# An antibody Fv against a bacterial ubiquitin-like domain-containing protein

The starting design is an antibody Fv whose loops sit across the strands and neighbouring loops of its target, a bacterial ubiquitin-like domain-containing protein.

Target sequence: MENKQDYDDEFIVNLTIDGSPYEEVEVKVTDPQKTIRDQIASIVAVFELPKLDNGGNPIQYLLGQFMDDGEDKILEFEDVDGREQALIDYNIQPGDHLHLISVPIAG

Starting design: VH: QVQLQESGAEVMKPGASVKISCKATGYPFRPFYMEWVKQRPGHGLEWIGEIFPYDGDTYYNEKFKGKATFTADTSSNTAYMQLSSLTSEDSAVYYCARGASTPNYWGQGTTLTVSS VL: DIELTQSPATLSVTPGDSVSLSCRASQSVRRVLHWYQQKSHESPRLLIKYASESLSGIPSRFSGSGSGTDFTLSINSVETEDFGMYFCQQGYRRPLTFGGGTKLEIK

In silico complex, binder last:
Amino acid sequence: MENKQDYDDEFIVNLTIDGSPYEEVEVKVTDPQKTIRDQIASIVAVFELPKLDNGGNPIQYLLGQFMDDGEDKILEFEDVDGREQALIDYNIQPGDHLHLISVPIAG
Amino acid sequence: QVQLQESGAEVMKPGASVKISCKATGYPFRPFYMEWVKQRPGHGLEWIGEIFPYDGDTYYNEKFKGKATFTADTSSNTAYMQLSSLTSEDSAVYYCARGASTPNYWGQGTTLTVSS
Amino acid sequence: DIELTQSPATLSVTPGDSVSLSCRASQSVRRVLHWYQQKSHESPRLLIKYASESLSGIPSRFSGSGSGTDFTLSINSVETEDFGMYFCQQGYRRPLTFGGGTKLEIK
């Protein structure tokens, strides 16, 4: 019985970070079964992204998937039953283009 | 402007070691992979491996394990590749490049000549 | 290791001709296939990423197509500045690998 994924242990996705001066960056995914919430936390830590906006309000980061119709599909933290979702639940593949979207949290 | 500046050409004797540097400017150094690539006439481009400066994690092409060692100094935004036990087969141009699956900014190349 | 085979090895053309360069992978790399130009005594220059994605600063006469194992770089109306080596590279799996190259010569 083979327990390995079809990918290598790690794979790369492309990430656009809203408000960033950077070009699209390559981000390593080490565990696609890790929750979306935890994946975002890792990205925030690696890129040292701000936790507060210029007005001192907390920032929520969301992860979106680029769709062919020009709209992003938000990778929700939980499904309709309240279960935490992971990248594998959205079938994210090597080379996919994702967006890190920043939204201020209303005070 | 993203720029990668490599150290200058080296002439070395067999059995020596050499350390090639790659200084990065124009972008945040820590969250971007640094790739190392060898180019010889007749052998094309060969990927040596990569380092992630944020945590120092490395991955080596099996062909170069034991030959190449990568380090990164985040205080100087400089990646290093050390090549050990040099032979004439190590004579080549060596590039650093920023990117993981897609090396997209390249250093100017460092020519290494190994001769007795 | 994923092997990339480029053809032809050499292509001699007159400026103004349109050409196609082939890259074939030994196994699927999905769309994680990139094209580079390398002129004499210069480092490689990324022309096309992810099979067909254009890049700022690259002339529009360069375009790419393909997925899986079969990829093509097209140059419409070759200019004298285009001669040099062209390499494909896959980033789907480690180790990253390059094709052997196609030399584009001005006839």
């Amino acid at each position: 019985m083979e327990n390995k994924q079809d990918y290598d242990d790690e794979f790369i996705v492309n990430l656009t970070i809203d408000g960033s001066p950077y070009e699209e960056v390559e981000v390593k995914v080490t565990d696609p079964q890790k929750t979306i919430r935890d994946q975002i936390a890792s990205i925030v830590a690696v890129f040292e992204l701000p936790k507060l906006d210029n007005g001192g309000n907390p920032i929520q980061y969301l992860l979106g998937q680029f769709m062919d119709d020009g709209e992003d599909k938000i990778l929700e933290f939980e499904d309709v039953d309240g279960r935490e979702q992971a990248l594998i639940d959205y079938n994210i593949q090597p080379g996919d283009h994702l967006h890190l979207i920043s939204v201020p949290i209303a005070g | 402007q993203v720029q990668l500046q490599e150290s200058g050409a080296e002439v070395m004797k067999p059995g020596a070691s050499v350390k090639i540097s790659c200084k990065a400017t124009g972008y945040p150094f820590r969250p971007f992979y640094m790739e190392w690539v060898k180019q010889r006439p007749g052998h094309g481009l060969e990927w040596i491996g990569e380092i992630f400066p944020y945590d120092g994690d490395t991955y080596y092409n099996e062909k170069f394990k034991g030959k190449a060692t990568f380090t990164a100094d985040t205080s100087s935004n400089t990646a290093y590749m050390q090549l050990s036990s040099l032979t004439s087969e190590d004579s080549a141009v060596y590039y650093c490049a920023r990117g993981a699956s897609t090396p997209n900014y390249w250093g100017q190349g460092t020519t290494l000549t190994v001769s007795s | 290791d994923i092997e990339l085979t480029q053809s032809p090895a050499t292509l001699s053309v007159t400026p103004g001709d349109s050409v196609s360069l082939s890259c074939r992978a030994s196994q699927s790399v999905r769309r994680v296939l990139h094209w580079y130009q390398q002129k004499s005594h210069e480092s490689p220059r990324l022309l096309i990423k992810y099979a067909s994605e254009s890049l700022s600063g690259i002339p529009s006469r360069f375009s790419g197509s393909g997925s899986g194992t079969d990829f093509t770089l097209s140059i419409n109306s070759v200019e004298t500045e285009d001669f040099g080596m062209y390499f494909c590279q896959q980033g789907y799996r480690r180790p990253l690998t390059f094709g052997g190259g196609t030399k584009l010569e001005i006839k």

Numbering is sequential along each chain. Binder residues are marked heavy or light, and all others belong to the target.

Heavy CDR3 meets target I12 and E26, while heavy CDR1 and CDR2 reach K28 and the hydrophobic Y22, V25, V46 and F47. The light chain contacts E10, N14, E24 and the loop around P94. All structures and outcomes here are computed predictions, untested by experiment.

## The loops around target E26 and K28

Step 1. Heavy Y33 lies against target K28 and hydrogen-bonds to it, and heavy Y54 rests on V46. What do heavy Y33D and Y54A do together?

Prediction: The variant is far inferior by the score, and the starting design stays. It cannot be placed reliably on the target. Lost aromatic packing is a likely cause, though neither substitution can be singled out.

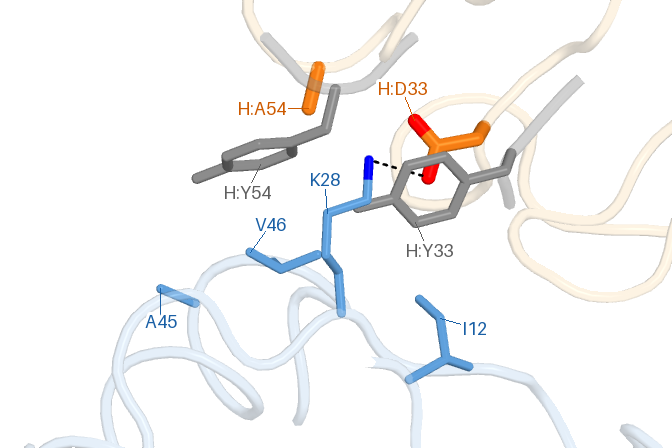
Heavy Y33D and Y54A with target K28 and V46, showing old side chains in gray, new ones in orange and target residues in blue. In every panel, a dashed line is a polar contact in that particular model; the text counts only contacts that most of the models share.

Step 2. Heavy S101 hydrogen-bonds to target E26 through both backbone and side chain. How does heavy S101T fare?

Prediction: It is inferior by the score and is dropped. Threonine keeps those bonds and adds packing against I12 and E26, but light R93 loses its bond to the D6 backbone. The extra methyl may disturb the wider fit.

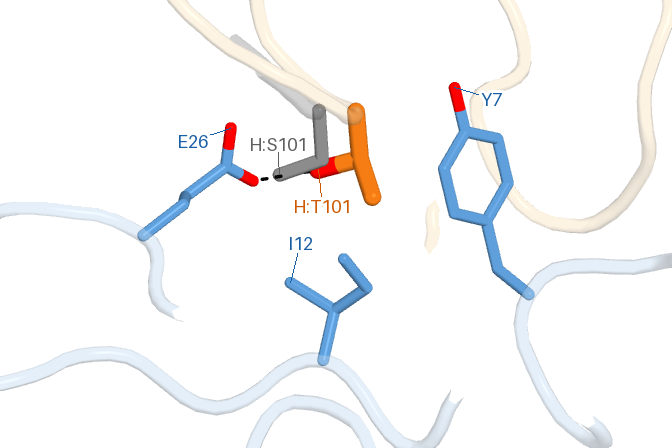
Heavy S101T with target Y7, I12 and E26.

Step 3. Light R94 forms a salt bridge with target E10 but lies near the positive K28. What follows from light R94S?

Prediction: The score is about level, so arginine stays. Serine makes no lasting contact, and heavy Y33 loses its bond to K28. Relief from repulsion may offset the lost attractions.

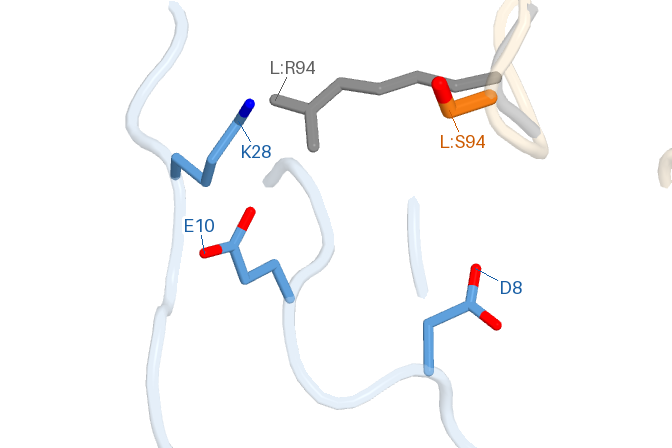
Light R94S with target D8, E10 and K28.

Step 4. Heavy R98 has no stable contact with the target. Does heavy R98K matter?

Prediction: The designs are comparable by the score, and the substitution is not kept. Lysine also stays out of contact, and losing the bond from light Y50 to E26 seems to cost little.

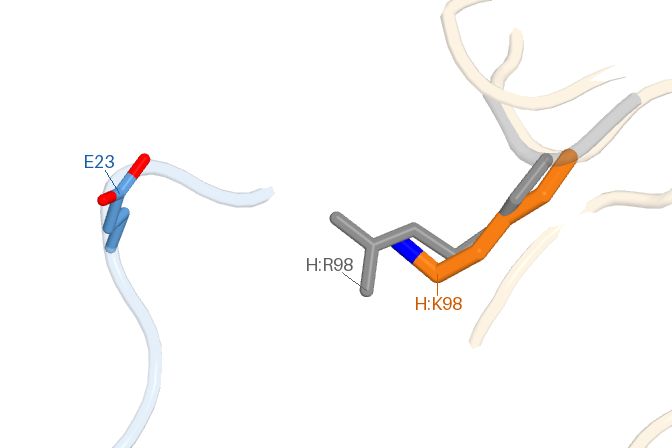
Heavy R98K with target E23.

Step 5. Heavy A100 nestles against target I12 and E26, its backbone bonding to E26. What happens with heavy A100G?

Prediction: By the score it is far inferior, and alanine stays. No dependable pose emerges. Glycine removes a methyl and loosens the backbone, either of which could unseat the loop.

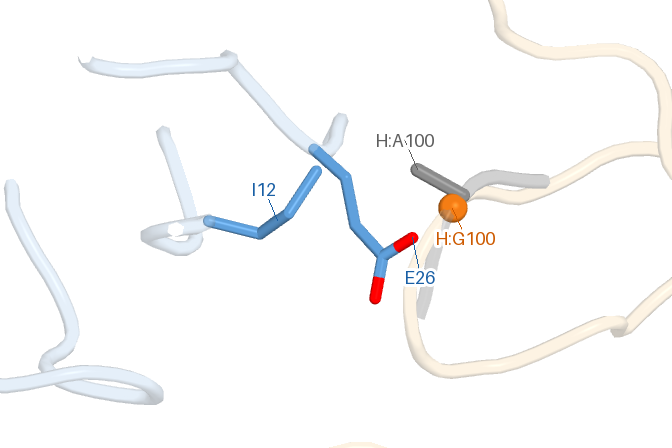
Heavy A100G with target I12 and E26.

## The light chain loops and their heavy chain neighbours

Step 6. Light V32 only grazes target P94 and G95. What is the effect of light V32A?

Prediction: The result is inferior by the score and is set aside. Alanine loses contact, and the bonds from heavy S101's side chain to E26 and from light R93 to D6 disappear. Valine may help position the neighbouring loops.

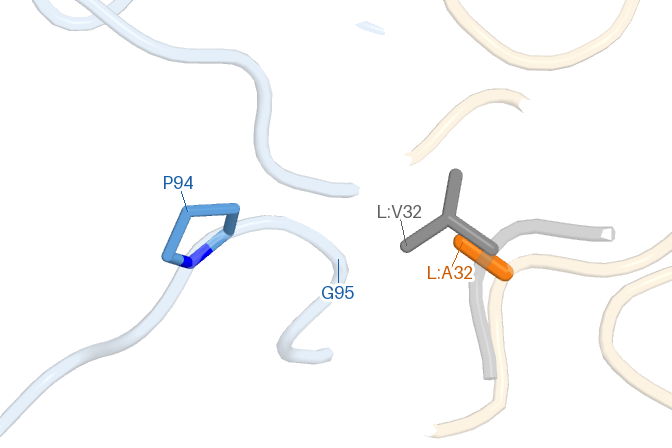
Light V32A with target P94 and G95.

Step 7. Light R94 still pairs with target E10, close to K28. How does light R94Y compare?

Prediction: Superior by the score, it becomes the best design so far. Tyrosine lies against K28 and hydrogen-bonds to it, although heavy Y33 and light R93 lose their bonds to K28 and D6, respectively. Since serine removes the charge without benefit, the gain probably comes from tyrosine's own contacts.

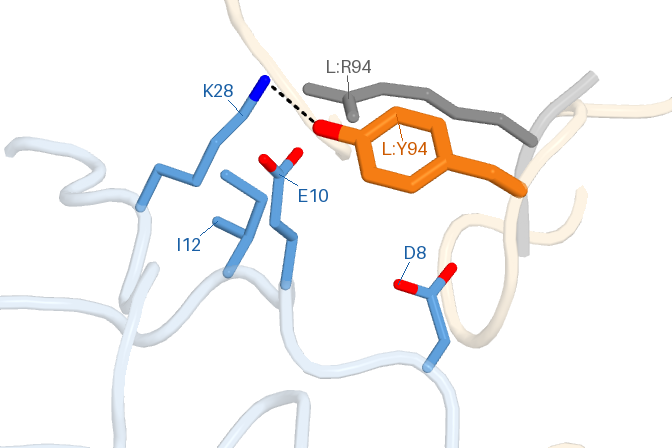
Light R94Y with target E10, I12 and K28.

Step 8. In this design, heavy E50 forms a salt bridge with target K28, while heavy S101 touches I12 and bonds to E26. What comes of heavy E50W with heavy S101H?

Prediction: The pair is inferior by the score and is discarded. Both new rings touch I12 in a shifted pose, and heavy D57 pairs with K28, but heavy A100 loses its packing. Added bulk or lost polar side-chain contacts could be responsible.

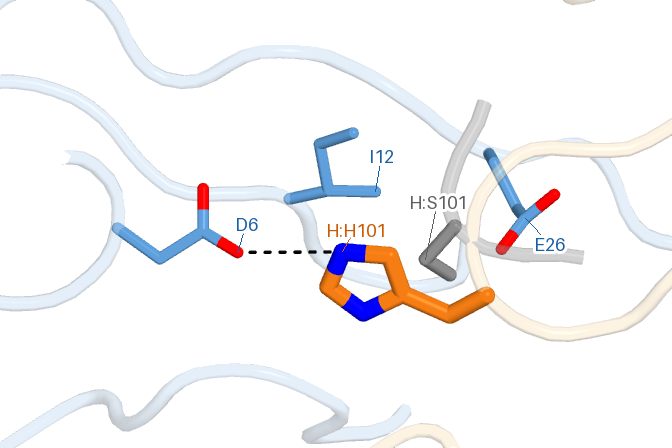
Heavy S101H with target D6, I12 and E26.

Step 9. Light Y50 touches and hydrogen-bonds to target N14, and light E53 sits near the similarly negative E24. What do light Y50F and E53I bring?

Prediction: Together they are superior by the score, and both carry forward. Phenylalanine packs against N14 and H97, while isoleucine makes no stable contact. Better packing or less repulsion may outweigh losing a heavy T102 bond to E26 and the light K49 salt bridge to E24.

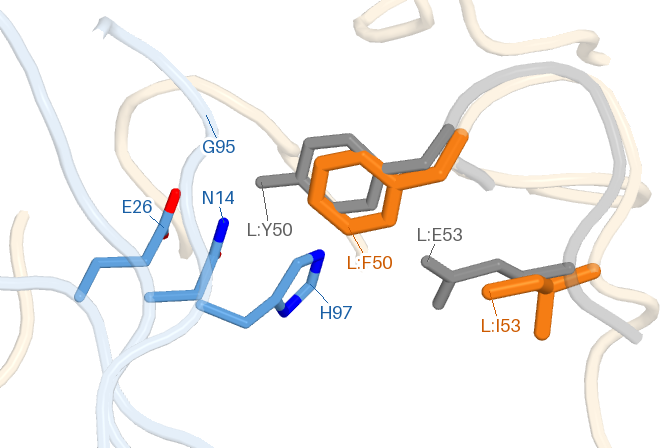
Light Y50F and E53I with target N14, E26, G95 and H97.

Step 10. Light Y94 now rests against target E10 and K28. Where does light Y94G leave the design?

Prediction: It leaves it far inferior by the score, so the best design so far stands. Glycine makes no lasting contact, and a regained bond from heavy T102 to E26 apparently cannot replace the ring's packing in this setting.

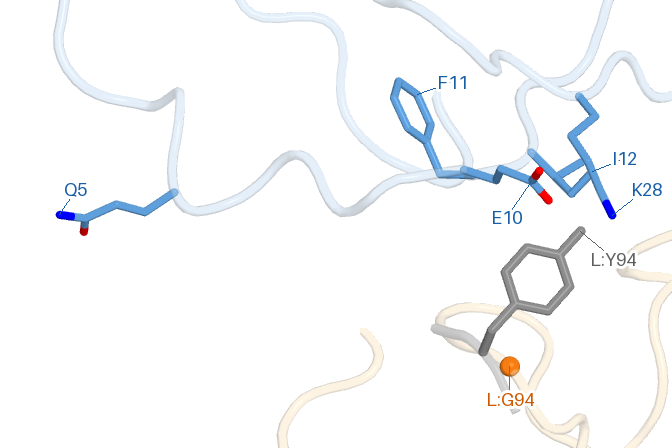
Light Y94G with target E10, I12 and K28.

Step 11. Heavy S101 touches target I12 and bonds to E26, and light Y94 covers E10 and K28. What if heavy S101R and light Y94G come together?

Prediction: This combination is superior by the score and becomes the best design so far. The pose shifts. Arginine lies along Y7, E10 and I12, hydrogen-bonds to Y7 and the backbones of Y7 and E10, and forms a salt bridge with E10, despite the nearby K28. The backbone of light G94 bonds to K4 and D8. Heavy R30 gains a salt bridge with target E48, while heavy A100 and T102 give up their backbone bonds to E26.

Only the arginine distinguishes this variant from the previous one, so it accounts for the recovery, probably by combining reach with a charge suited to E10. Glycine may give it room.

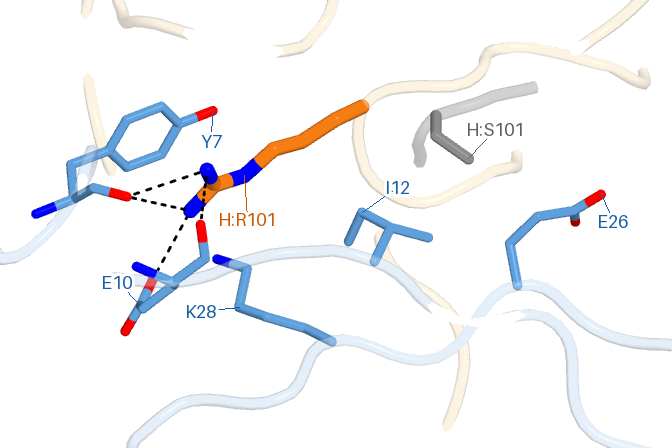
Heavy S101R with target Y7, E10, I12, E26 and K28.

## Both CDR2 loops and the surrounding heavy chain

Step 12. Light I53 brushes target N14 and G95. What does the reversion light I53E do?

Prediction: Little changes in the score, and isoleucine stays. Glutamate touches and bonds to H97 but sits near E24, effects that may cancel. This hints that light Y50F drives the gain in step 9, though the pose has since moved.

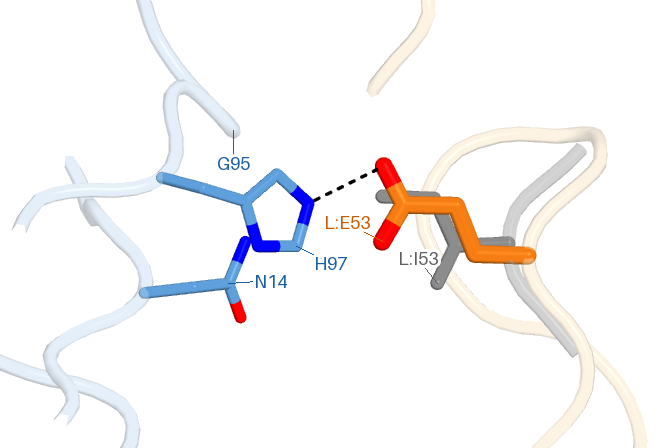
Light I53E with target N14, G95 and H97.

Step 13. Heavy E50 bonds to target Y7 and pairs with K28, while heavy R101 engages Y7, E10 and I12. How do heavy E50W and R101G fare?

Prediction: Far inferior by the score, they are rejected. The variant has no trustworthy pose. Removing both charged side chains plausibly dismantles the network around Y7, but their shares cannot be separated.

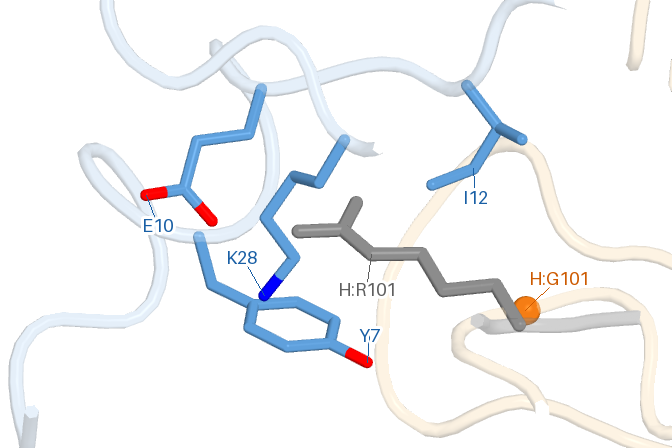
Heavy R101G, laid onto the earlier design's pose, with target Y7, E10, I12 and K28.

Step 14. Heavy T102 leans on target E26, and light I53 skims N14 and G95. What results from heavy T102G with light I53D?

Prediction: The variant is inferior by the score, and neither substitution is kept. Aspartate bonds to H97, glycine loses contact, and heavy D57, T58 and Y59 lose contacts with target M1. A looser heavy CDR3 or the added charge might contribute.

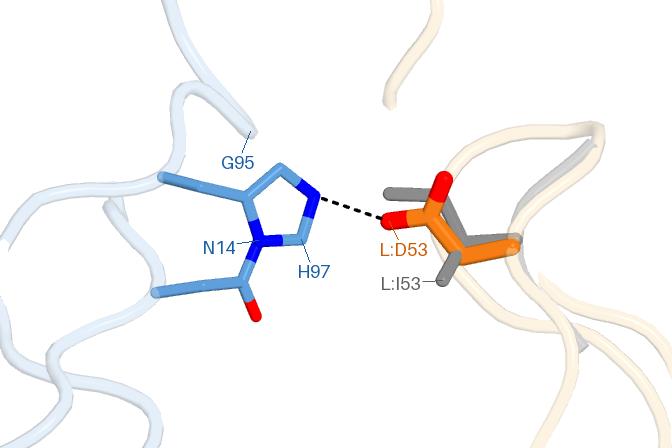
Light I53D with target N14, G95 and H97.

Step 15. Heavy Y59 packs against target M1, E2, K4 and Y7. How does heavy Y59L compare?

Prediction: Leucine is far inferior by the score, so tyrosine remains. The new side chain makes no stable contact. Heavy W47 loses its packing on Y7, and heavy E50 and Y33 lose hydrogen bonds to Y7 and K28, respectively. The broad ring probably holds the target's N-terminal segment in place.

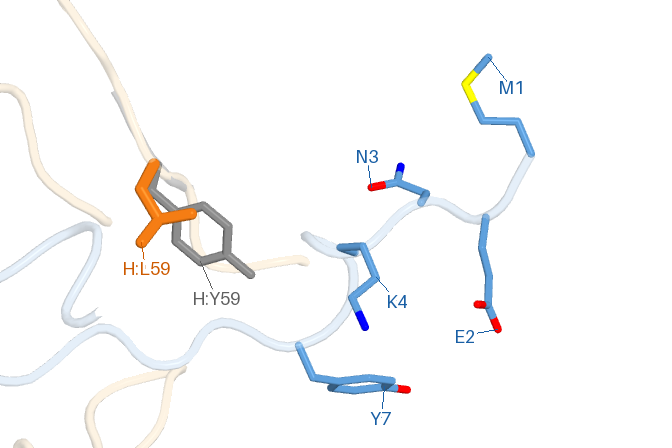
Heavy Y59L with target M1, E2, K4 and Y7.

Step 16. Heavy N104 just reaches target E26, as light I53 does N14 and G95. What do heavy N104G and light I53L change?

Prediction: The score is roughly unchanged, and the pair is not adopted. Glycine loses contact, leucine grazes the same residues, and light R31 loses its bond to the G95 backbone. Both positions appear peripheral.

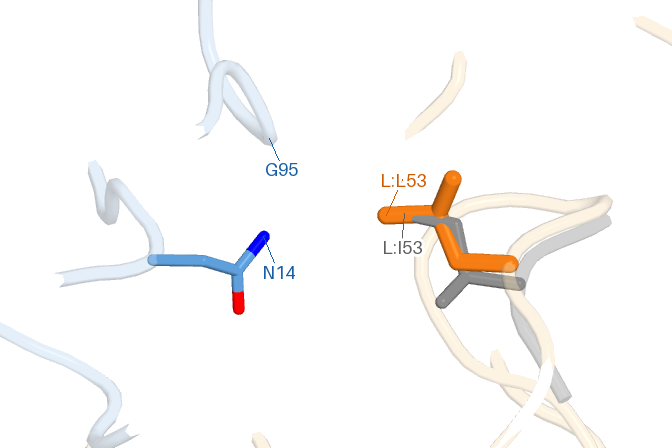
Light I53L with target N14 and G95.

Step 17. Heavy M34 makes no lasting contact with the target. What about heavy M34I?

Prediction: It is about equal by the score, and methionine stays. Isoleucine does not engage the target either, which probably explains the result.

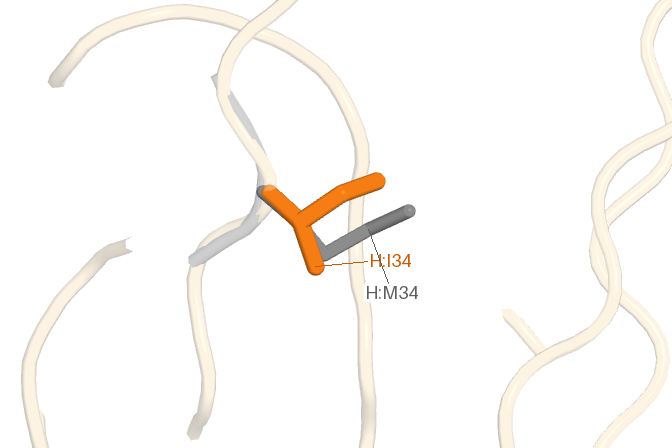
Heavy M34I, with no target residue close enough to be drawn.

## The whole interface

The best design overall comes from step 11 and is far superior to the start by the score, with a confidently predicted interface. It carries heavy S101R and light Y50F, E53I and R94G.

Final design: VH: QVQLQESGAEVMKPGASVKISCKATGYPFRPFYMEWVKQRPGHGLEWIGEIFPYDGDTYYNEKFKGKATFTADTSSNTAYMQLSSLTSEDSAVYYCARGARTPNYWGQGTTLTVSS VL: DIELTQSPATLSVTPGDSVSLSCRASQSVRRVLHWYQQKSHESPRLLIKFASISLSGIPSRFSGSGSGTDFTLSINSVETEDFGMYFCQQGYRGPLTFGGGTKLEIK

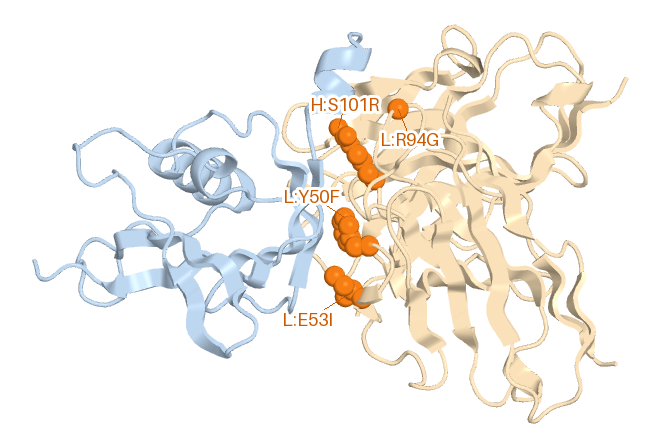
The final complex, with the target in pale blue, the binder in pale orange and side chains that differ from the start as orange spheres.

The predictions favor a binder that holds the target's N-terminal segment together with the adjoining strands. That calls for a long, positive arginine at heavy 101 to reach Y7, E10 and I12, and an aromatic tyrosine at heavy 59. Acidic heavy E50 and aromatic heavy Y33 complement K28, and heavy Y54 covers V46, although none of these is tested alone.

Compact hydrophobic side chains are favored at heavy 100, against I12, and at light 32, against P94. Phenylalanine appears to suit light 50, beside N14. Light 94 depends on its surroundings: tyrosine is favored alongside heavy S101, whereas glycine works alongside heavy R101. Light 53 and heavy 34, 98 and 104 appear more tolerant.

The predictions argue against trimming heavy A100 or light V32, replacing the heavy Y59 ring with leucine, and putting threonine at heavy 101. They also disfavor removing the heavy Y33 and Y54 rings together, and the tested combinations containing heavy E50W or T102G.